The target is prefoldin subunit alpha from a Micrarchaeota archaeon, with this sequence: MKQEEILAHARMYSQQKQAVEKEVEKLSVSLMELRNSVKTVEELEENAGLVPIGGGAFVHADLHKEKVVIPIGSGYAKEYTPKDADKEISKRIELTENALKKMRGELGKIDEQMARLEKEYRALKKE

Our starting binder is a nanobody of 113 residues: QVQLVESGGGLVQPGRSLRLSCAASGYIDSIAIMAWYRQAPGKQRELVASINSFGLTYYADSVKGRFTISRDNGKNTVYLQMNSLKPEDTAVYYCNVVGSDYWGQGTQVTVSS

Modelled complex:
Amino acid sequence: MKQEEILAHARMYSQQKQAVEKEVEKLSVSLMELRNSVKTVEELEENAGLVPIGGGAFVHADLHKEKVVIPIGSGYAKEYTPKDADKEISKRIELTENALKKMRGELGKIDEQMARLEKEYRALKKE
Amino acid sequence: QVQLVESGGGLVQPGRSLRLSCAASGYIDSIAIMAWYRQAPGKQRELVASINSFGLTYYADSVKGRFTISRDNGKNTVYLQMNSLKPEDTAVYYCNVVGSDYWGQGTQVTVSS
Repeated sequence: MKQEEILAHARMYSQQKQAVEKEVEKLSVSLMELRNSVKTVEELEENAGLVPIGGGAFVHADLHKEKVVIPIGSGYAKEYTPKDADKEISKRIELTENALKKMRGELGKIDEQMARLEKEYRALKKE
Repeated sequence: QVQLVESGGGLVQPGRSLRLSCAASGYIDSIAIMAWYRQAPGKQRELVASINSFGLTYYADSVKGRFTISRDNGKNTVYLQMNSLKPEDTAVYYCNVVGSDYWGQGTQVTVSS
């Protein structure tokens, strides 16, 4: 393979790697938020709570633990009991974990292909 | 096990066009770079064009501006549009995934008066 072909293909893999890494970052943040949410639902108590308002500040609120509202897309949300909310959030955690595993697998394959191209490039530079 | 089947070759006069197709039976990795290669009698197989999953392309200098590689939405079919064909383009054309050691039968393109 000629040097220009190796460099072109390396750029193609690098572009793809960057896109996958960006998606992994998004999913990792989502997973952390889902895990925090399920912990909150499991620890939910009635009467008093603190609601963040930004800048490290909170306000006191009266909390009702009978129902938890979870977004379901397109600006809609659904009410769940805490038990059903735990189940729904746990399902979303599982789906997110599976997507992350798939994408990390893709990163490994990209790295393998880029390593192969690097080996070819080094071989081309030897006399 | 993936099989790549090339088609669309033939005998054409100089200046004419052909469109080659490559159909995959089986799974192609979402990160795969798909490519067209060609081999003329007595010569080494050479890369002609390649395309990644984002549509980024590469062309050999000998075909740049005359050939266009494209990929369908399913990403299991790749095309090579060959315009302004020259006798020097006469070869067996192969489709493959970049980095694969396994080759199909290819499709013959002959450009002659």

Everything here is computational: prediction, not an assay, supplies each structure and decides each outcome. Residues are numbered sequentially along each chain, not by an antibody scheme.

The nanobody sits against a helical surface. Its CDR1 reaches target Glu106, Lys109 and Ile110, as well as His9, Met12 and Tyr13. CDR2 lies along the target from Glu5 to Ala19, CDR3 touches target His9, and the framework meets target Glu5. Each variant is made from the best design so far, which we call the template.

Binder Phe54, in CDR2, rests against target Gln15, Gln16 and Ala19. What does Phe54→Leu do to complex formation? It is predicted to be strongly disfavoured. The variant cannot be placed reliably on the target, so we have no new contacts to read, though leucine may be too small to replace the ring.

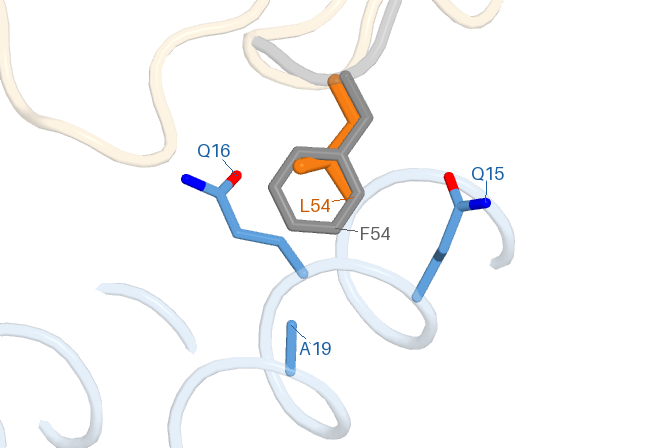
Phe54→Leu, laid onto the template's pose near target Gln15, Gln16 and Ala19, with the old side chain gray, the new one orange and target residues blue. These views use one predicted model apiece and draw its polar contacts as dashes; the description keeps to bonds found in a majority of the models.

Binder Ile31, in CDR1, nestles against target Glu106, Lys109 and Ile110. Is the Ile31→Leu variant worse at binding than the template? Yes, it is predicted to be far worse. Leucine no longer reaches Ile110, and binder Ser30 and Ser53 lose their hydrogen bonds to target Glu106 and Gln16, respectively. Since the two side chains are isomers, the position of the branch probably matters.

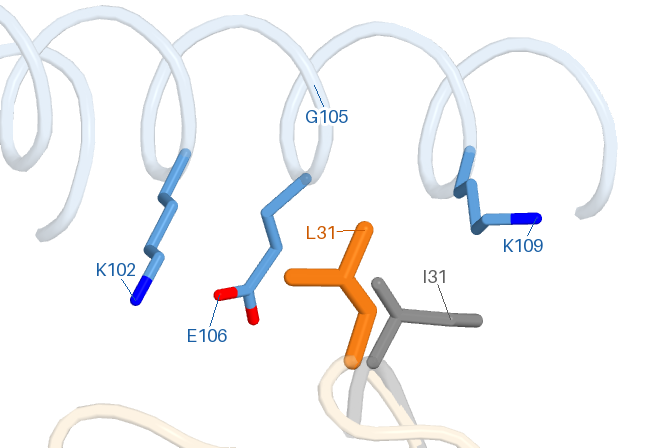
Ile31→Leu near target Lys102, Gly105, Glu106 and Lys109, with the old binder laid onto the new pose.

Binder Leu56, in CDR2, touches target Arg11 and Met12. Is Leu56→Phe an improvement or a regression? An improvement in predicted binding, and this variant becomes the template. The ring lies against target Gln15 instead. Binder Leu47, Ser50 and Phe54 gain contacts with target His9, Met12 and Val20, respectively. This wider packing seems to outweigh the losses, which include hydrogen bonds from binder Asn52 and Ser53.

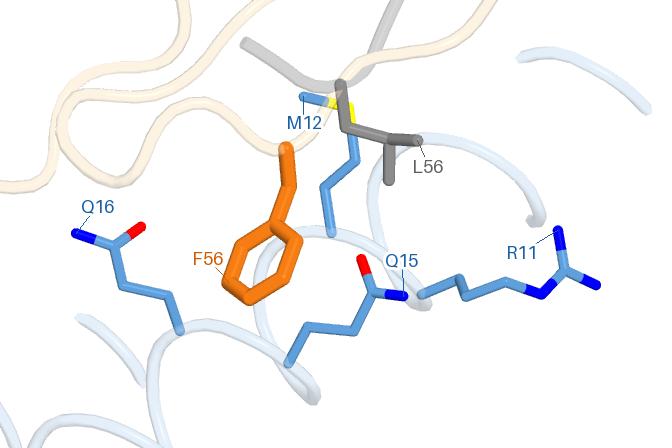
Leu56→Phe with target Arg11, Met12, Gln15 and Gln16.

Binder Ile33, in CDR1, sits against target His9, Met12 and Tyr13. Would Ile33→Phe lose grip on the target? Yes, its grip is predicted to loosen. The ring touches the same residues, but binder Ile31 loses its packing against target Gln16, and binder Leu47 parts from His9. The extra bulk may ease neighbouring surfaces apart.

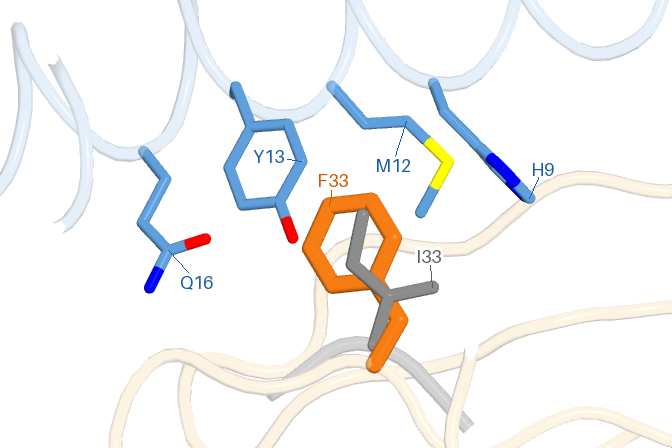
Ile33→Phe with target His9, Met12, Tyr13 and Gln16.

The template therefore still has Ile33 against target His9, Met12 and Tyr13. Does Ile33→Tyr undermine what it already does well? Yes, predicted binding suffers severely. No dependable pose emerges, so contacts cannot tell us why. Plausibly, tyrosine brings the bulk of phenylalanine plus a hydroxyl that is costly to bury.

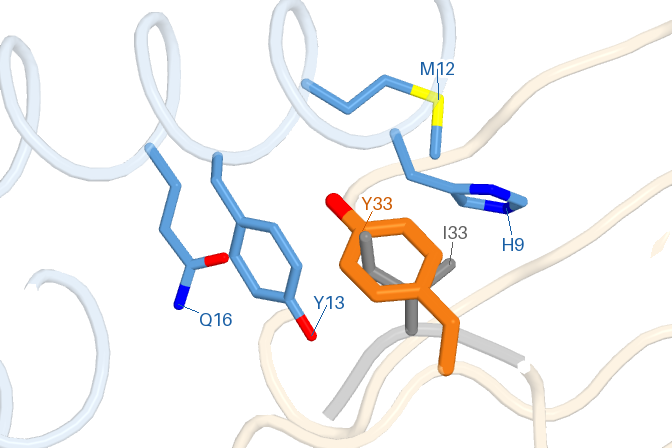
Ile33→Tyr with target His9, Met12, Tyr13 and Gln16.

Binder Ser30, in CDR1, forms a hydrogen bond with target Glu106. How should Ser30→Arg affect complex formation? It is predicted to be favoured, and the template now carries Arg30 along with Phe56. Arginine lies against Glu106 and forms a salt bridge with it. That pairing of opposite charges likely explains the gain, even though binder Asp29 now sits near the same negative glutamate and loses its packing against target Lys109.

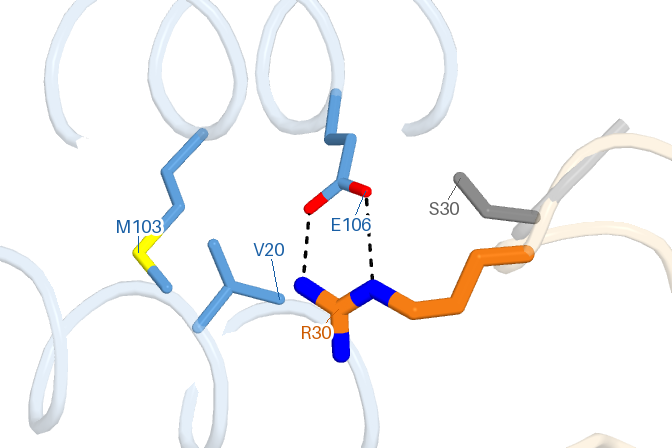
Ser30→Arg with target Val20, Met103 and Glu106.

Return to binder Ile33 and its target partners His9, Met12 and Tyr13. Does the Ile33→Val variant bind less well than the template? No, they are predicted to be comparable, and isoleucine stays. Valine gives up His9 but holds Met12 and Tyr13, which suggests that a compact branched side chain covering those residues is enough.

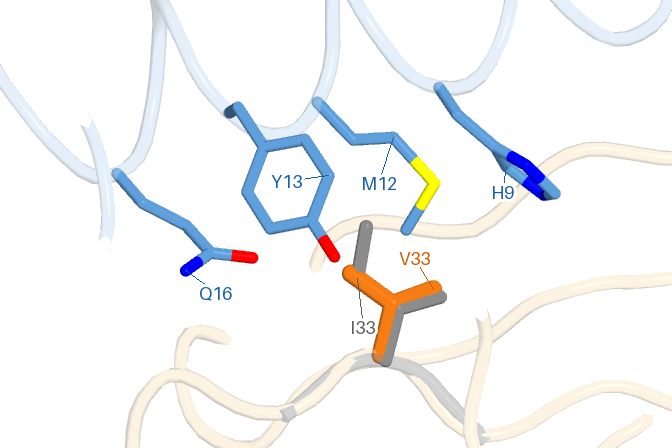
Ile33→Val with target His9, Met12, Tyr13 and Gln16.

Binder Ser53, in CDR2, has no lasting contact with the target in this template. Is Ser53→Gly a step forward or back? Neither; predicted binding is on par, and serine stays. Glycine finds no partner either, so this side chain appears to contribute little.

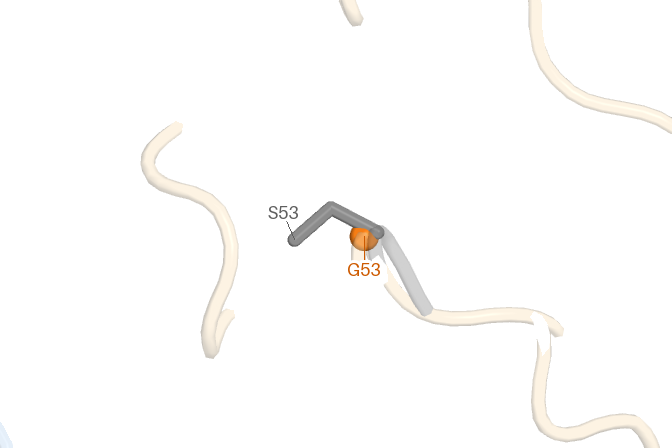
Ser53→Gly, with no target residue near enough to be drawn.

Binder Asn52, in CDR2, touches target Met12 and Gln16 and forms a hydrogen bond with the latter. Would Asn52→Leu loosen the binder's grip? Yes, the modelled grip is weaker. Leucine adds contact with target Tyr13, but its side chain cannot form hydrogen bonds. The polar network rearranges: the backbone of binder Ile31 bonds to Tyr13 instead of Gln16, while binder Ser53 picks up Gln16. The original arrangement around the amide apparently suits the target better.

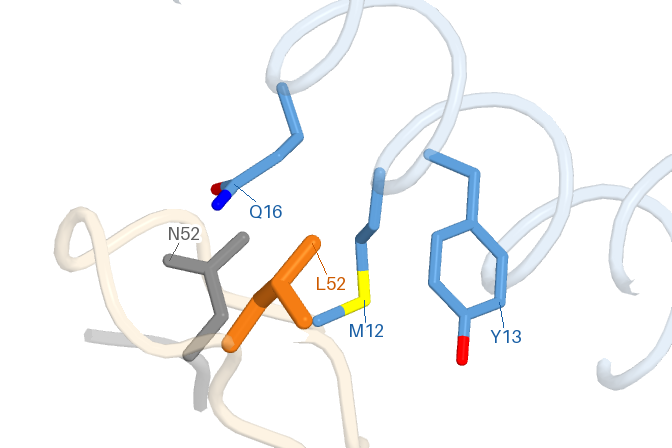
Asn52→Leu with target Met12, Tyr13 and Gln16.

Consider Ile33→Gly, at the binder position that covers target His9, Met12 and Tyr13. Does it undermine the template's binding? Yes, and the predicted loss is large. Glycine makes no lasting contact, and binder Asn52 lets go of target Gln16. Removing the side chain probably leaves a hollow that valine could still largely fill, and may also make the backbone more flexible.

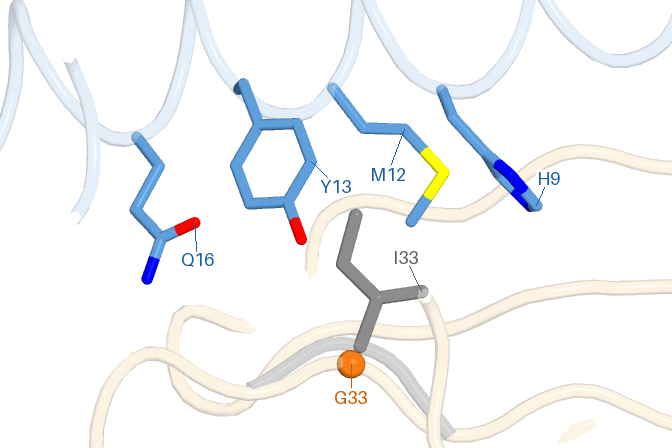
Ile33→Gly with target His9, Met12, Tyr13 and Gln16.

In the present template, binder Phe54 lies over target Gln16, Ala19 and Val20. What would you expect of Phe54→Val? Complex formation is predicted to be disfavoured. Valine only grazes Gln16 and Ala19, and binder Ile31 and Asn52 lose their hydrogen bonds to Gln16. Despite some contacts gained elsewhere, the side chain seems too short to cover this patch of helix.

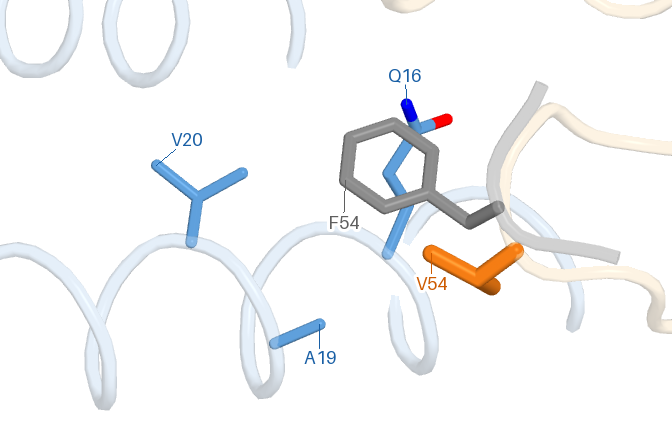
Phe54→Val with target Gln16, Ala19 and Val20.

Binder Ser50, in CDR2, forms a hydrogen bond with target His9 and touches Met12. Is Ser50→Tyr a poorer binder than the template? Yes, far poorer by prediction. Tyrosine bonds to the backbone of target Ala8 and presses against Ala8, His9 and Met12. However, binder Ile33 loses His9, and framework Tyr37 loses its hydrogen bond and packing with target Glu5. The large ring likely makes its contacts at its neighbours' expense.

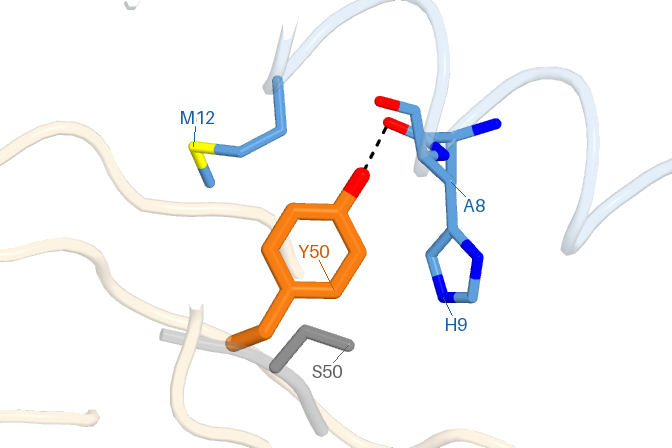
Ser50→Tyr with target Ala8, His9 and Met12.

Binder Val98, in CDR3, leans on target His9. Is Val98→Lys an improvement or a regression? A large regression in predicted binding. The nanobody adopts a different pose, in which lysine merely brushes target Glu21. A long, charged side chain may be hard to accommodate where valine sits.

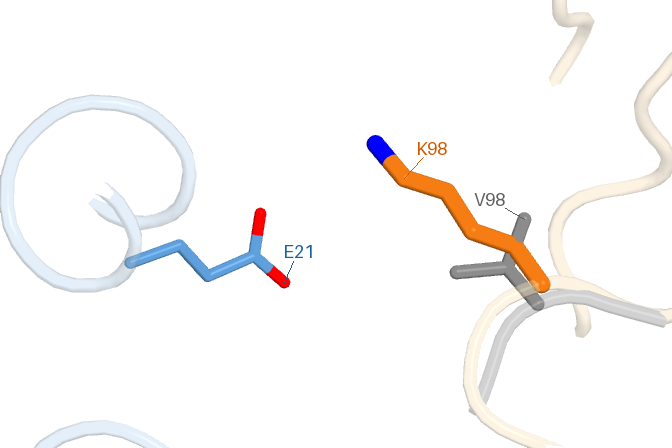
Val98→Lys near target Glu21, with the old binder laid onto the new pose.

Take binder Phe54 again, over target Gln16, Ala19 and Val20. Would Phe54→Met lose grip? Yes, its hold is expected to weaken. Methionine keeps Gln16 and Ala19 but misses Val20, and the hydrogen bond from binder Asn52 to Gln16 disappears. Together with leucine and valine, this suggests that the site prefers a broad, rigid ring to an aliphatic chain.

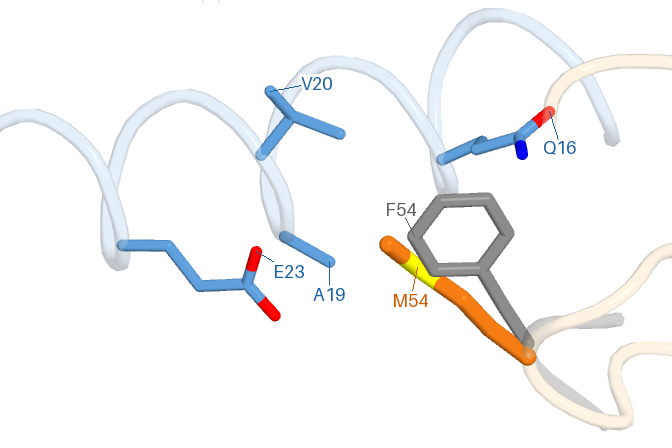
Phe54→Met with target Gln16, Ala19, Val20 and Glu23.

Binder Val98 still rests on target His9. Does Val98→Tyr undercut what the template does well? Yes, computed binding is worse. Tyrosine keeps His9, and binder Tyr58 gains contacts with target Glu5 and His9, but framework Tyr37 loses Glu5 and framework Leu47 loses His9. The larger residue probably disturbs how the framework settles on the helix.

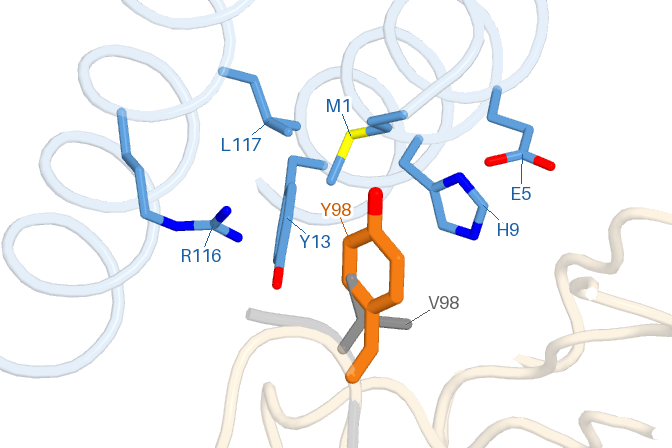
Val98→Tyr with target Met1, Glu5, His9, Tyr13, Arg116 and Leu117.

Binder Ile31 fits against target Glu106, Lys109 and Ile110, while its backbone forms a hydrogen bond with target Gln16. What does Ile31→Phe mean for complex formation? It is predicted to be strongly disfavoured. Phenylalanine retains all of these contacts, so they do not explain the result. Recalling leucine, we can only infer that isoleucine's particular shape matters.

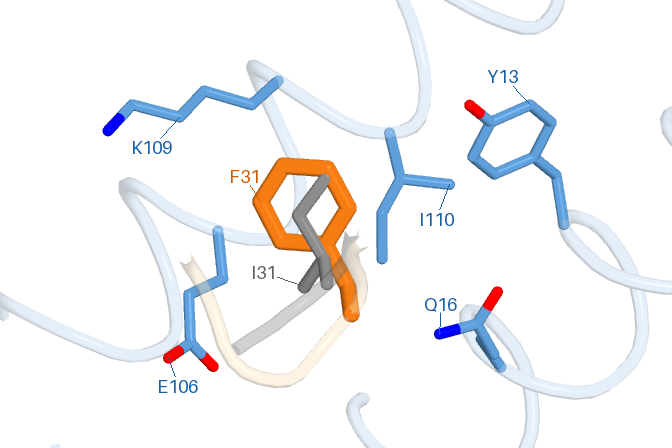
Ile31→Phe with target Tyr13, Gln16, Glu106, Lys109 and Ile110.

Binder Arg30 lies along target Glu106 and forms a salt bridge with it. Is Arg30→His worse at binding than the template? Yes, it is predicted to be worse. Histidine still touches Glu106 and forms a hydrogen bond, but the salt bridge is gone. Histidine is mostly uncharged at neutral pH and, like serine, ranks below arginine, which points to positive charge as the useful feature.

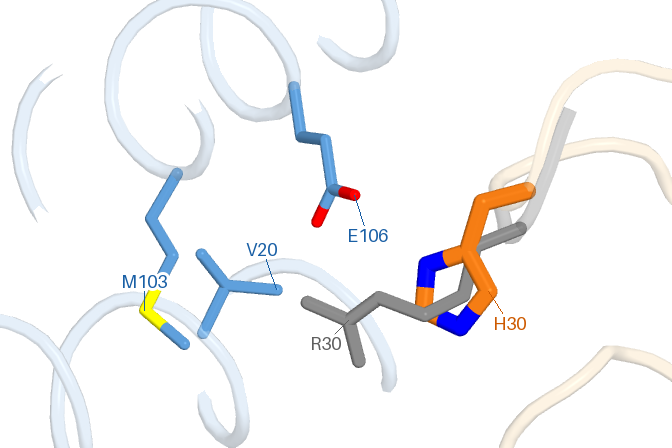
Arg30→His with target Val20, Met103 and Glu106.

The best design overall carries Leu56→Phe and Ser30→Arg: QVQLVESGGGLVQPGRSLRLSCAASGYIDRIAIMAWYRQAPGKQRELVASINSFGFTYYADSVKGRFTISRDNGKNTVYLQMNSLKPEDTAVYYCNVVGSDYWGQGTQVTVSS

It is predicted to bind far better than the starting design, with moderate confidence in the modelled interface.

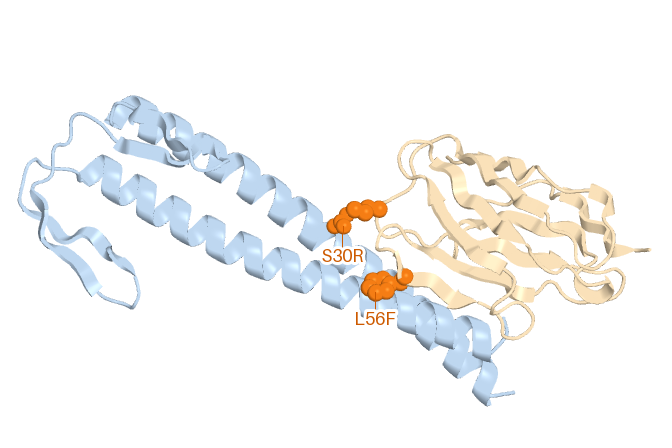
The final complex, with the target pale blue, the binder pale orange and the side chains from Ser30→Arg and Leu56→Phe as orange spheres.

So what does this target want from a binder? In CDR1, the predictions favour a positive arginine at position 30 facing target Glu106, isoleucine at 31 against target Glu106, Lys109 and Ile110, and isoleucine or valine at 33 over target Met12 and Tyr13. In CDR2, they favour phenylalanines at 54 and 56 along the target helix from Gln15 to Val20, with small polar Ser50 and Asn52 supplying hydrogen bonds to target His9 and Gln16. In CDR3, they favour compact Val98 beside target His9. Binder position 53 accepts serine or glycine about equally.

The predictions argue against aromatic bulk at binder positions 31, 33, 50 and 98, leucine at 31 or 52, glycine at 33, lysine at 98, and trading the ring at 54 for an aliphatic chain. They also suggest judging a substitution by what happens around it, since a side chain can gain contacts of its own while the interface as a whole is predicted to weaken.